Q: The target is the bacterial CRISPR type III-B/RAMP module-associated protein Cmr5.

Target sequence: MRTKDQQMAQTAFERVQGRSSGFEEYSSFALAFPSLVHSCGLAQALAFAQAKGRADYLSDLERVLGEDGGGDLCTRSREAELMEYMRLSRRVLMASSWIKRYCQAEGGN

Starting binder sequence: NEEIELLKEYAKEQFKRWKEELGLSDEQFEKVIEAGVEKAVKTGKVYKLNDYVFEAIKKILSQ

Predicted structure:
């Protein structure tokens, strides 16, 4: 039986492995995103991804989140109450860290 | 009240890197976290927590 963390890792691997065109641009953004959450907070990091046209990254993030990936993440991050905001932020950071890790692996890091 | 303590723990977790990078003492860090959390609770805008904590950091470092 897989833990939620193992499920995130497997999904992140599959999404990154499935990328073909535009991988360098996707990877560059994916490498920066966890740091953006730490500097600007969840809501602003997600809004930035949307403003930069990274629907591809946001879609992968939602899939890696699994059950937590429902709905519009940008809206949820602005409207969530304290407990949900903290929980969602931690989940997004975990998911984004797995995506970053596999992007690094594809780049030979 | 319990939610406020959880928010403080969350903020300390999220800002641990910044404490180290900016060289904040334990006392300075505790103060800026409490100030940021207090403002987030008062405004009801948890999504602005990082802005509020950085406001407090700027005040401490400008003294």
């Amino acid at each position: 039986m897989r833990t939620k963390d193992q499920q995130m890792a497997q999904t992140a691997f599959e999404r990154v492995q499935g990328r073909s065109s535009g991988f360098e641009e996707y990877s560059s953004f994916a490498l920066a995103f966890p740091s953006l959450v730490h500097s600007c907070g969840l809501a602003q990091a997600l809004a930035f991804a949307q403003a930069k046209g990274r629907a591809d990254y946001l879609s992968d993030l939602e899939r890696v989140l699994g059950e937590d990936g429902g709905g519009d993440l940008c809206t949820r991050s602005r409207e969530a109450e304290l407990m949900e905001y903290m929980r969602l932020s931690r989940r997004v950071l975990m998911a984004s860290s797995w995506i970053k890790r596999y992007c690094q692996a594809e780049g030979g890091n | 009240n319990e939610e406020i303590e959880l928010l403080k723990e969350y903020a300390k977790e999220q800002f641990k890197r910044w404490k180290e990078e900016l060289g904040l003492s334990d006392e300075q860090f505790e103060k800026v976290i409490e100030a940021g959390v207090e403002k987030a609770v008062k405004t009801g805008k948890v999504y602005k927590l990082n802005d509020y904590v950085f406001e407090a950091i700027k005040k401490i470092l400008s003294q």

A: All structures here are models, so every effect on binding is a prediction rather than a measurement.

Q: With the starting design as the reference, what does Asn50→Pro do in the binder's third helix?

A: This variant is predicted to bind far worse. Asn50 hydrogen-bonds to the backbone of the target's His38 and rests against Cys40 and Gly41. With proline, no reliable bound arrangement emerges. Proline cannot donate that hydrogen bond and tends to distort helices, and either could be the cause.

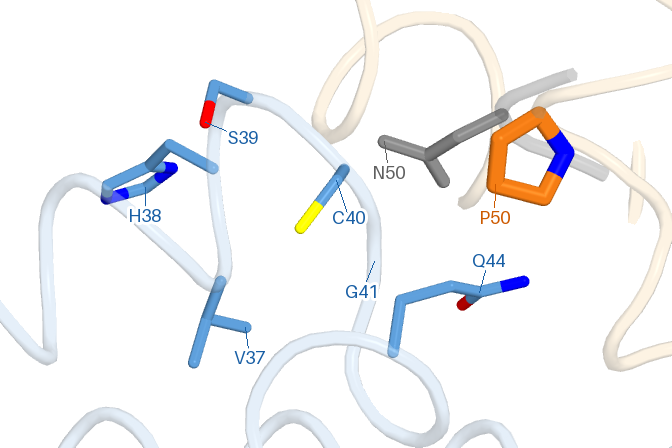
Asn50→Pro is shown near the target's His38, Cys40 and Gly41, with the old side chain gray, the new one orange and target residues blue. Throughout, dashed lines are the polar contacts of just the one model drawn; only those that persist from model to model count as bonds in the text.

Q: What about Trp18→His, in the first helix?

A: A much weaker binder is expected. Trp18 donates a hydrogen bond to the target's His38 backbone and lies against Ser39, whereas the variant has no well-defined placement. Histidine can also donate, but its smaller ring may not cover the same space.

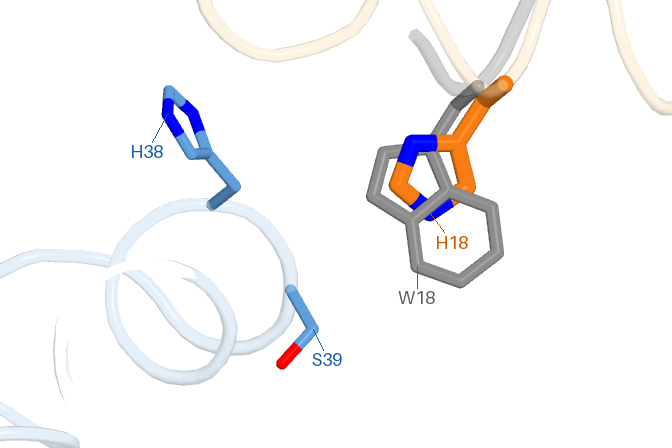
Trp18→His is overlaid on the earlier pose, beside the target's His38 and Ser39.

Q: How does Tyr10→Phe fare in the same helix?

A: It is predicted to bind much worse. Tyr10 lies across the target's Met86, Ser89 and Arg90 and hydrogen-bonds to Ser89. Phenylalanine keeps the ring and drops the hydroxyl, and the docking becomes uncertain. In this particular design, the hydroxyl may help hold the helix in place.

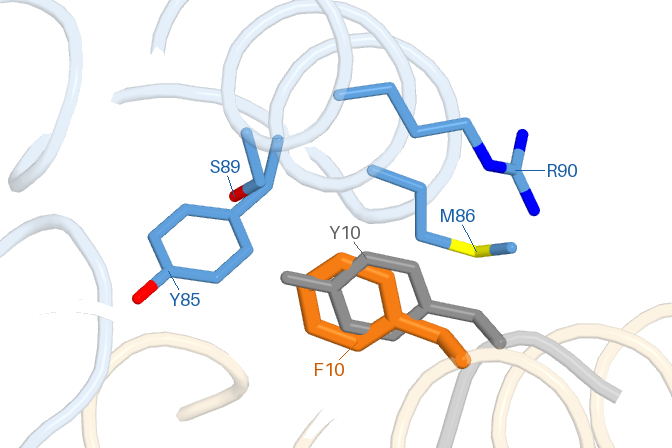
Tyr10→Phe appears with the target's Tyr85, Met86, Ser89 and Arg90.

Q: And Leu6→Gly?

A: Expect a far weaker binder. Leu6 makes a nonpolar contact with the target's Met83, and the glycine variant finds no dependable position. Removing the side chain plausibly costs both that contact and some stability in the first helix.

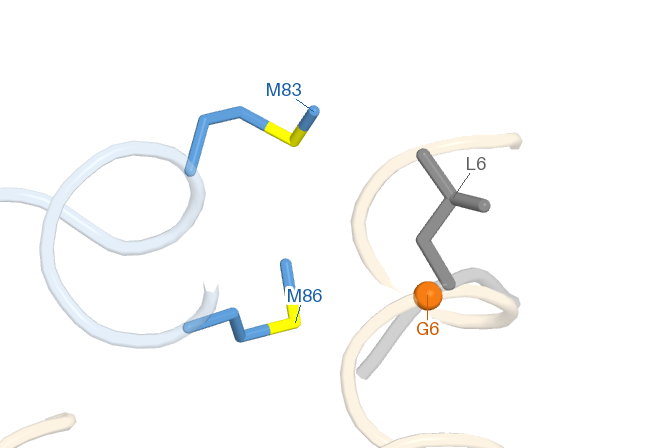
Leu6→Gly is overlaid on the earlier pose, near the target's Met83 and Met86.

Q: What happens with Leu6→Ile?

A: This too is predicted to bind far worse. Isoleucine matches leucine in size and is similarly nonpolar, yet the complex is poorly defined. It branches closer to the backbone, so the fit against the target's Met83 may depend on shape, though the contacts don't explain so large a drop.

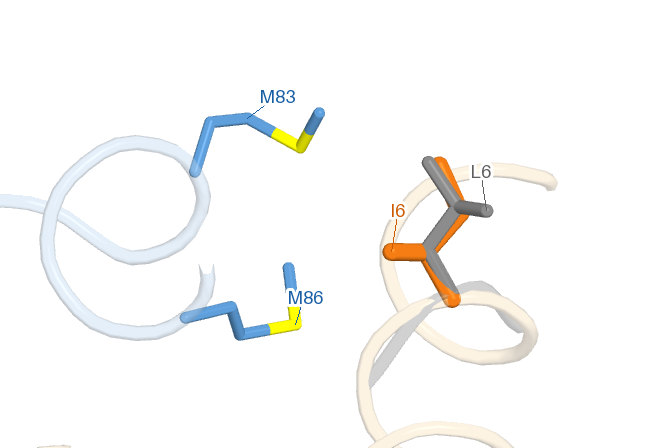
Leu6→Ile is superposed on the earlier pose, with the target's Met83 and Met86.

Q: What does Glu13→Val do, further along that helix?

A: The variant is expected to be a much weaker binder. Glu13 forms a salt bridge with the target's Arg90. Valine is short and uncharged, and losing that pairing may be why no clear binding mode appears.

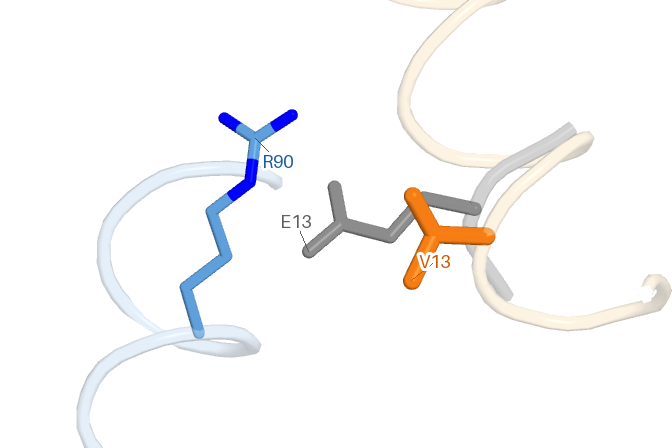
Glu13→Val is placed on the earlier pose, next to the target's Arg90.

Q: How about Leu7→Arg + Asn50→Lys?

A: Together they are predicted to bind far worse, and the binder's position becomes uncertain. In the reference, Leu7 touches the target's nonpolar Leu82 and Met86, while Asn50 sits close to the backbone at His38. A long, charged side chain could be awkward in either place, and this variant cannot separate the two.

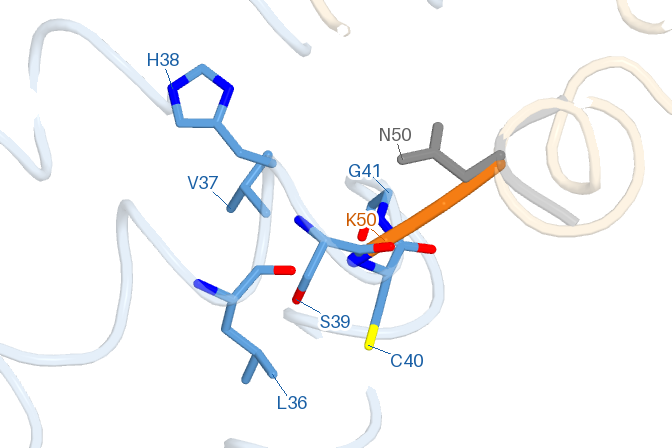
Asn50→Lys is overlaid on the earlier pose, along the target's Leu36 to Gly41.

Q: What comes of Gln14→Leu, in the first helix?

A: It is predicted to bind about as well as the reference. Gln14 hydrogen-bonds to the target's His38. Leu14 instead nestles against Val37 and His38, with a backbone hydrogen bond to His38. The new packing may offset the lost polar side chain, but the replacement is not kept.

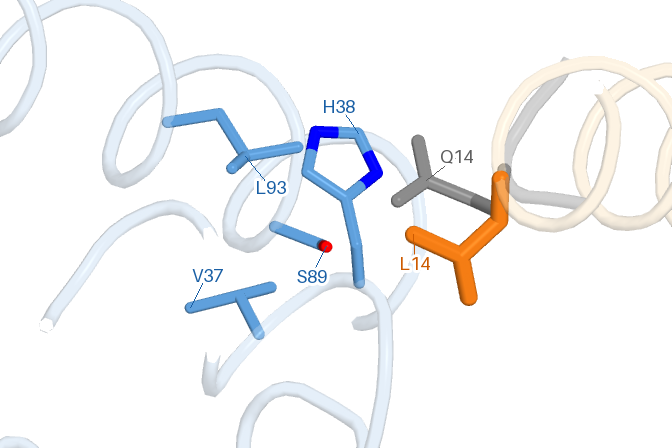
Gln14→Leu is shown among the target's Val37, His38, Ser89 and Leu93.

Q: And Arg17→Gln + Asn50→Phe?

A: A far weaker binder is expected, with no trustworthy model of the complex. Arg17 hydrogen-bonds to the target's Ser35, which the shorter glutamine may not reach. Phenylalanine cannot supply Asn50's hydrogen bond to the target's His38 backbone. Either loss could matter.

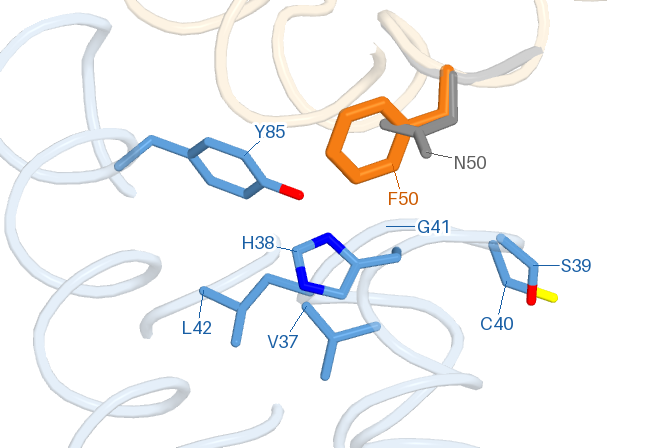
Asn50→Phe is laid over the earlier pose, near the target's Val37 to Leu42 and Tyr85.

Q: What is the effect of Glu3→Lys + Tyr10→Arg, both in the first helix?

A: The pair is predicted to bind much worse and yields no settled arrangement. Glu3 originally leans on the target's Met83, and Tyr10 covers Met86, Ser89 and Arg90. Swapping that ring for a positive charge near Arg90 could be unfavorable, but the charge reversal at binder position 3 may contribute too.

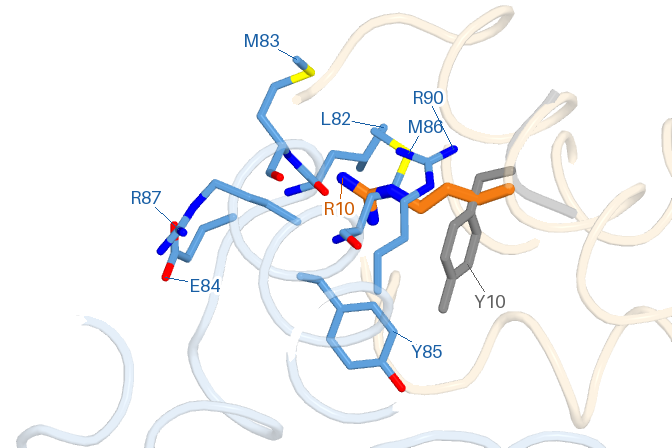
Tyr10→Arg is overlaid on the earlier pose, beside the target's Leu82 to Arg87 and Arg90.

Q: What does Leu7→Lys do on its own?

A: It is expected to make a far weaker binder. Leu7's contacts with the target's Leu82 and Met86 give way to an ill-defined complex. Burying a charge against these greasy side chains is probably costly, which would also fit the earlier arginine variant.

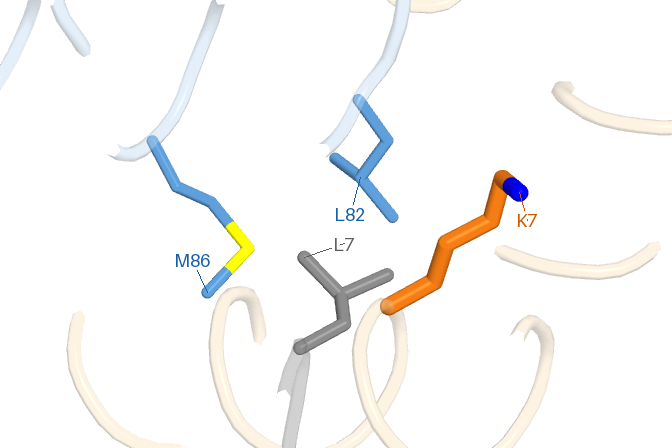
Leu7→Lys appears with the target's Leu82 and Met86.

Q: How does Glu13→Asp + Asn50→Ser turn out?

A: This variant is predicted to bind far worse and cannot be placed reliably. Both replacements stay polar but shorten the side chain. Aspartate may fall short of the target's Arg90, and serine of the His38 backbone, though their separate effects are unknown.

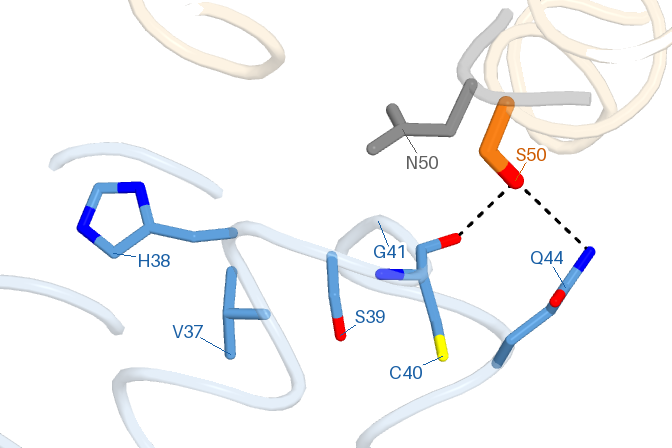
Asn50→Ser is shown near the target's Val37 to Gly41 and Gln44.

Q: What about Asn50→His + Phe54→Arg, both in the third helix?

A: The variant is predicted to bind better, and it becomes the reference. Like asparagine, His50 hydrogen-bonds to the target's His38 backbone and sits against Cys40 and Gly41. Where Phe54 simply rested on the target's Ser39, Arg54 hydrogen-bonds to that residue's backbone. This stretch of the target seems to suit donors of the right reach, although neither replacement can be credited alone.

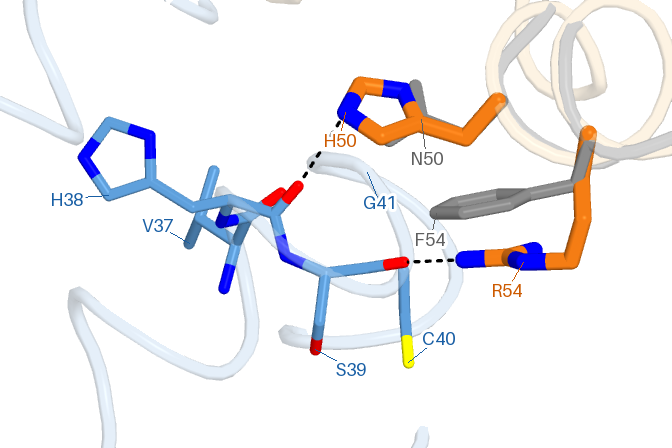
Asn50→His + Phe54→Arg is shown along the target's Val37 to Gly41.

Q: From that reference, what does Glu13→Arg + Val46→Tyr do?

A: It is expected to be a much weaker binder, with no clear docking position. Arg13 puts a positive charge where glutamate paired with the target's Arg90, so repulsion is plausible. Val46, in a binder loop, touches the target's Tyr85 and gives way to a much larger ring, whose share in the loss is not isolated.

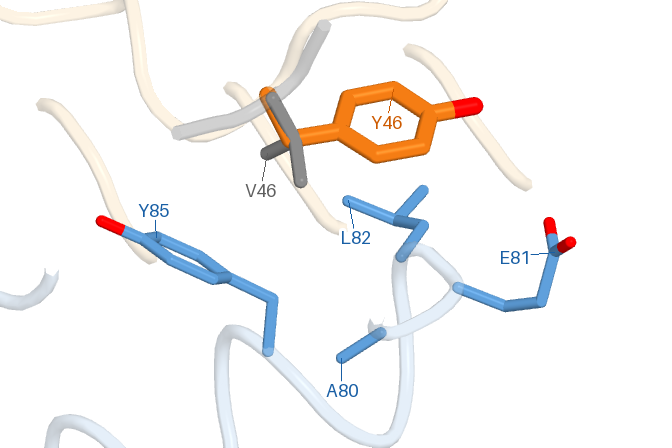
Val46→Tyr appears beside the target's Ala80, Glu81, Leu82 and Tyr85.

Q: And Glu3→Asp + Leu7→Tyr?

A: These are predicted to bind far worse. The shorter Asp3 loses Glu3's contact with the target's Met83 and finds no lasting substitute. Tyr7 keeps leucine's contacts with Leu82 and Met86 and also reaches Met83. The loss at position 3, or a hydroxyl in nonpolar surroundings, might be responsible, but the contacts leave this open.

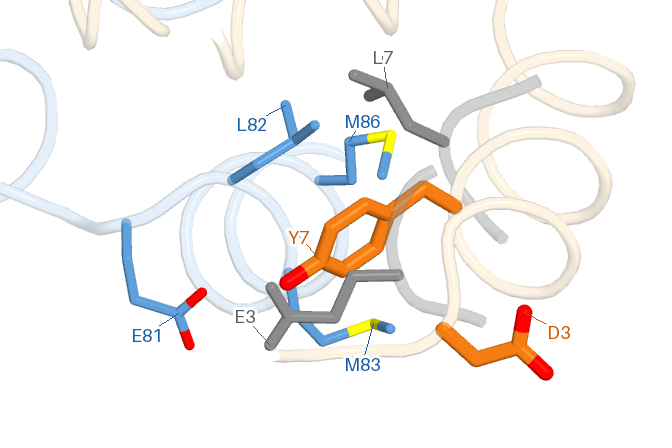
Glu3→Asp + Leu7→Tyr is shown with the target's Glu81, Leu82, Met83 and Met86.

Q: What happens with Leu7→Phe?

A: A stronger binder is expected, and this replacement joins His50 and Arg54 in the new reference. Phe7 retains the contacts with the target's Leu82 and Met86 and extends to Tyr85. Elsewhere, the binder's Val41 now meets the target's Leu82, and its Val46 meets Glu81. A larger, wholly nonpolar ring appears to fill this patch better and help neighboring residues settle against it.

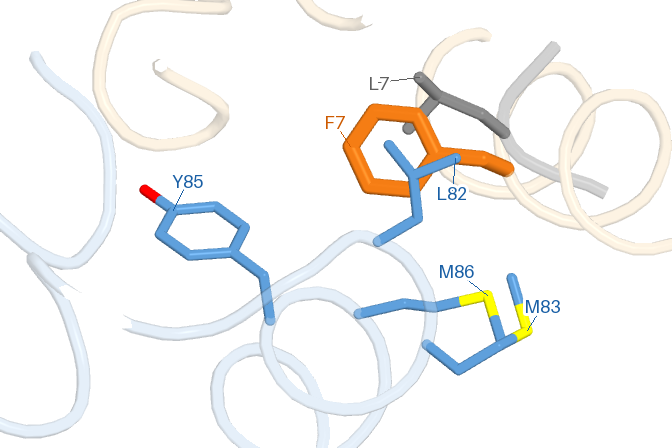
Leu7→Phe is shown among the target's Leu82, Met83, Tyr85 and Met86.

Q: How does Tyr10→Phe + Val46→Tyr compare with this reference?

A: Predicted binding is about the same, so neither replacement is kept. Phe10 loses the hydrogen bond to the target's Ser89, but still lies across Met86, Ser89 and Arg90 and now touches Tyr85. Tyr46 meets the target's Glu81, Leu82 and Tyr85, as valine did. Meanwhile, the binder's Phe7 loses touch with Tyr85, and its Val41 with Leu82, so gains and losses may cancel.

Tyr10→Phe alone is predicted to bind far worse in the starting design, so the hydroxyl's value evidently depends on context. Either Tyr46 or the replacements already carried forward could be compensating.

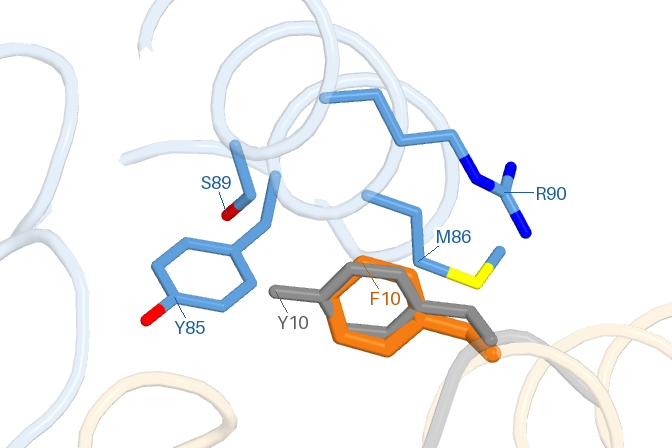
Tyr10→Phe is drawn with the target's Tyr85, Met86, Ser89 and Arg90.

Q: What about Phe7→Ile + His50→Phe?

A: The variant is predicted to bind much worse, and its placement is unresolved. Isoleucine may be too small to span the target's Leu82, Tyr85 and Met86 as Phe7 does. Phenylalanine at position 50 keeps a ring but cannot donate histidine's hydrogen bond to the target's His38 backbone. Both could contribute.

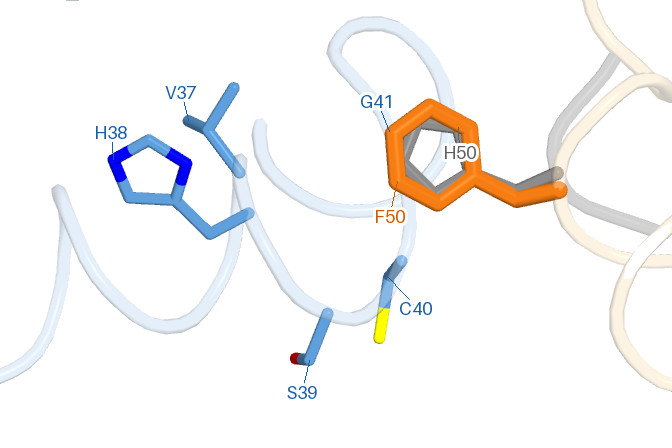
His50→Phe appears along the target's Val37 to Gly41.

Q: And Glu3→Ser + Phe7→Met?

A: A far weaker binder is expected. Ser3 only grazes the target's Met83, where Glu3 rested against it. Met7 still meets Leu82 and Met86 but misses Tyr85. Thinner packing at both positions is a plausible cause, though the effect cannot be divided between them.

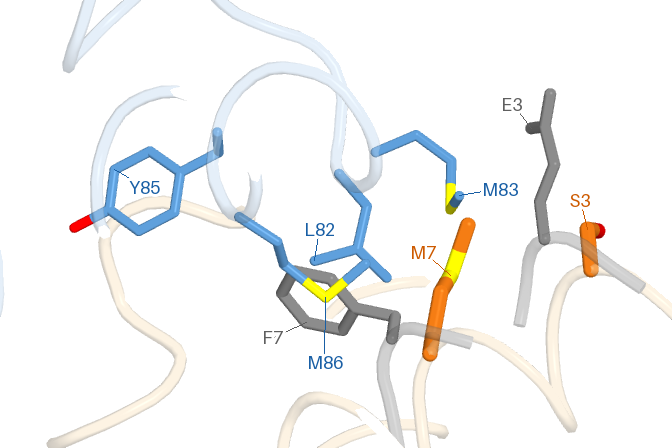
Glu3→Ser + Phe7→Met is shown with the target's Leu82, Met83, Tyr85 and Met86.

Q: Which design comes out best overall?

A: It is the one carrying Leu7→Phe + Asn50→His + Phe54→Arg. It is predicted to bind far better than the starting design, and its interface is modeled with confidence.

Final binder sequence: NEEIELFKEYAKEQFKRWKEELGLSDEQFEKVIEAGVEKAVKTGKVYKLHDYVREAIKKILSQ

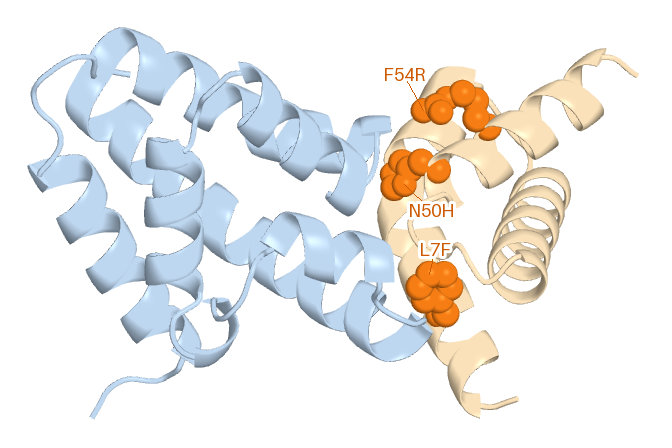
The whole final complex has the target in pale blue, the binder in pale orange and the side chains that differ from the start as orange spheres.

Q: What does this target want from a binder?

A: The predictions favor close packing over the target's Leu82, Met83, Tyr85 and Met86. Phenylalanine at binder position 7 serves best among the residues tried, supported by Leu6, the long side chain of Glu3, and Val41 and Val46. Position 10 favors an aromatic ring, with tyrosine the safer choice because it also bonds to the target's Ser89. Glutamate at position 13 pairs with the target's Arg90.

Along the target's His38 to Gly41, the predictions favor hydrogen-bond donors that reach the backbone, namely His50 and Arg54 together, with the bulky Trp18 against Ser39. The binder's Tyr47 lies against the target's Ala43, Arg78 and Tyr85, and its Asp51 bonds to Gln44, though neither is varied here. Position 14 tolerates leucine in the starting design, and position 46 tolerates tyrosine in one combination.

The predictions argue against a positive charge at position 7, glycine or isoleucine at 6, losing the glutamate at 13, histidine at 18 and proline at 50. Shortening position 3, or putting lysine, serine or phenylalanine at 50, also looks unfavorable, although that evidence comes only from paired replacements.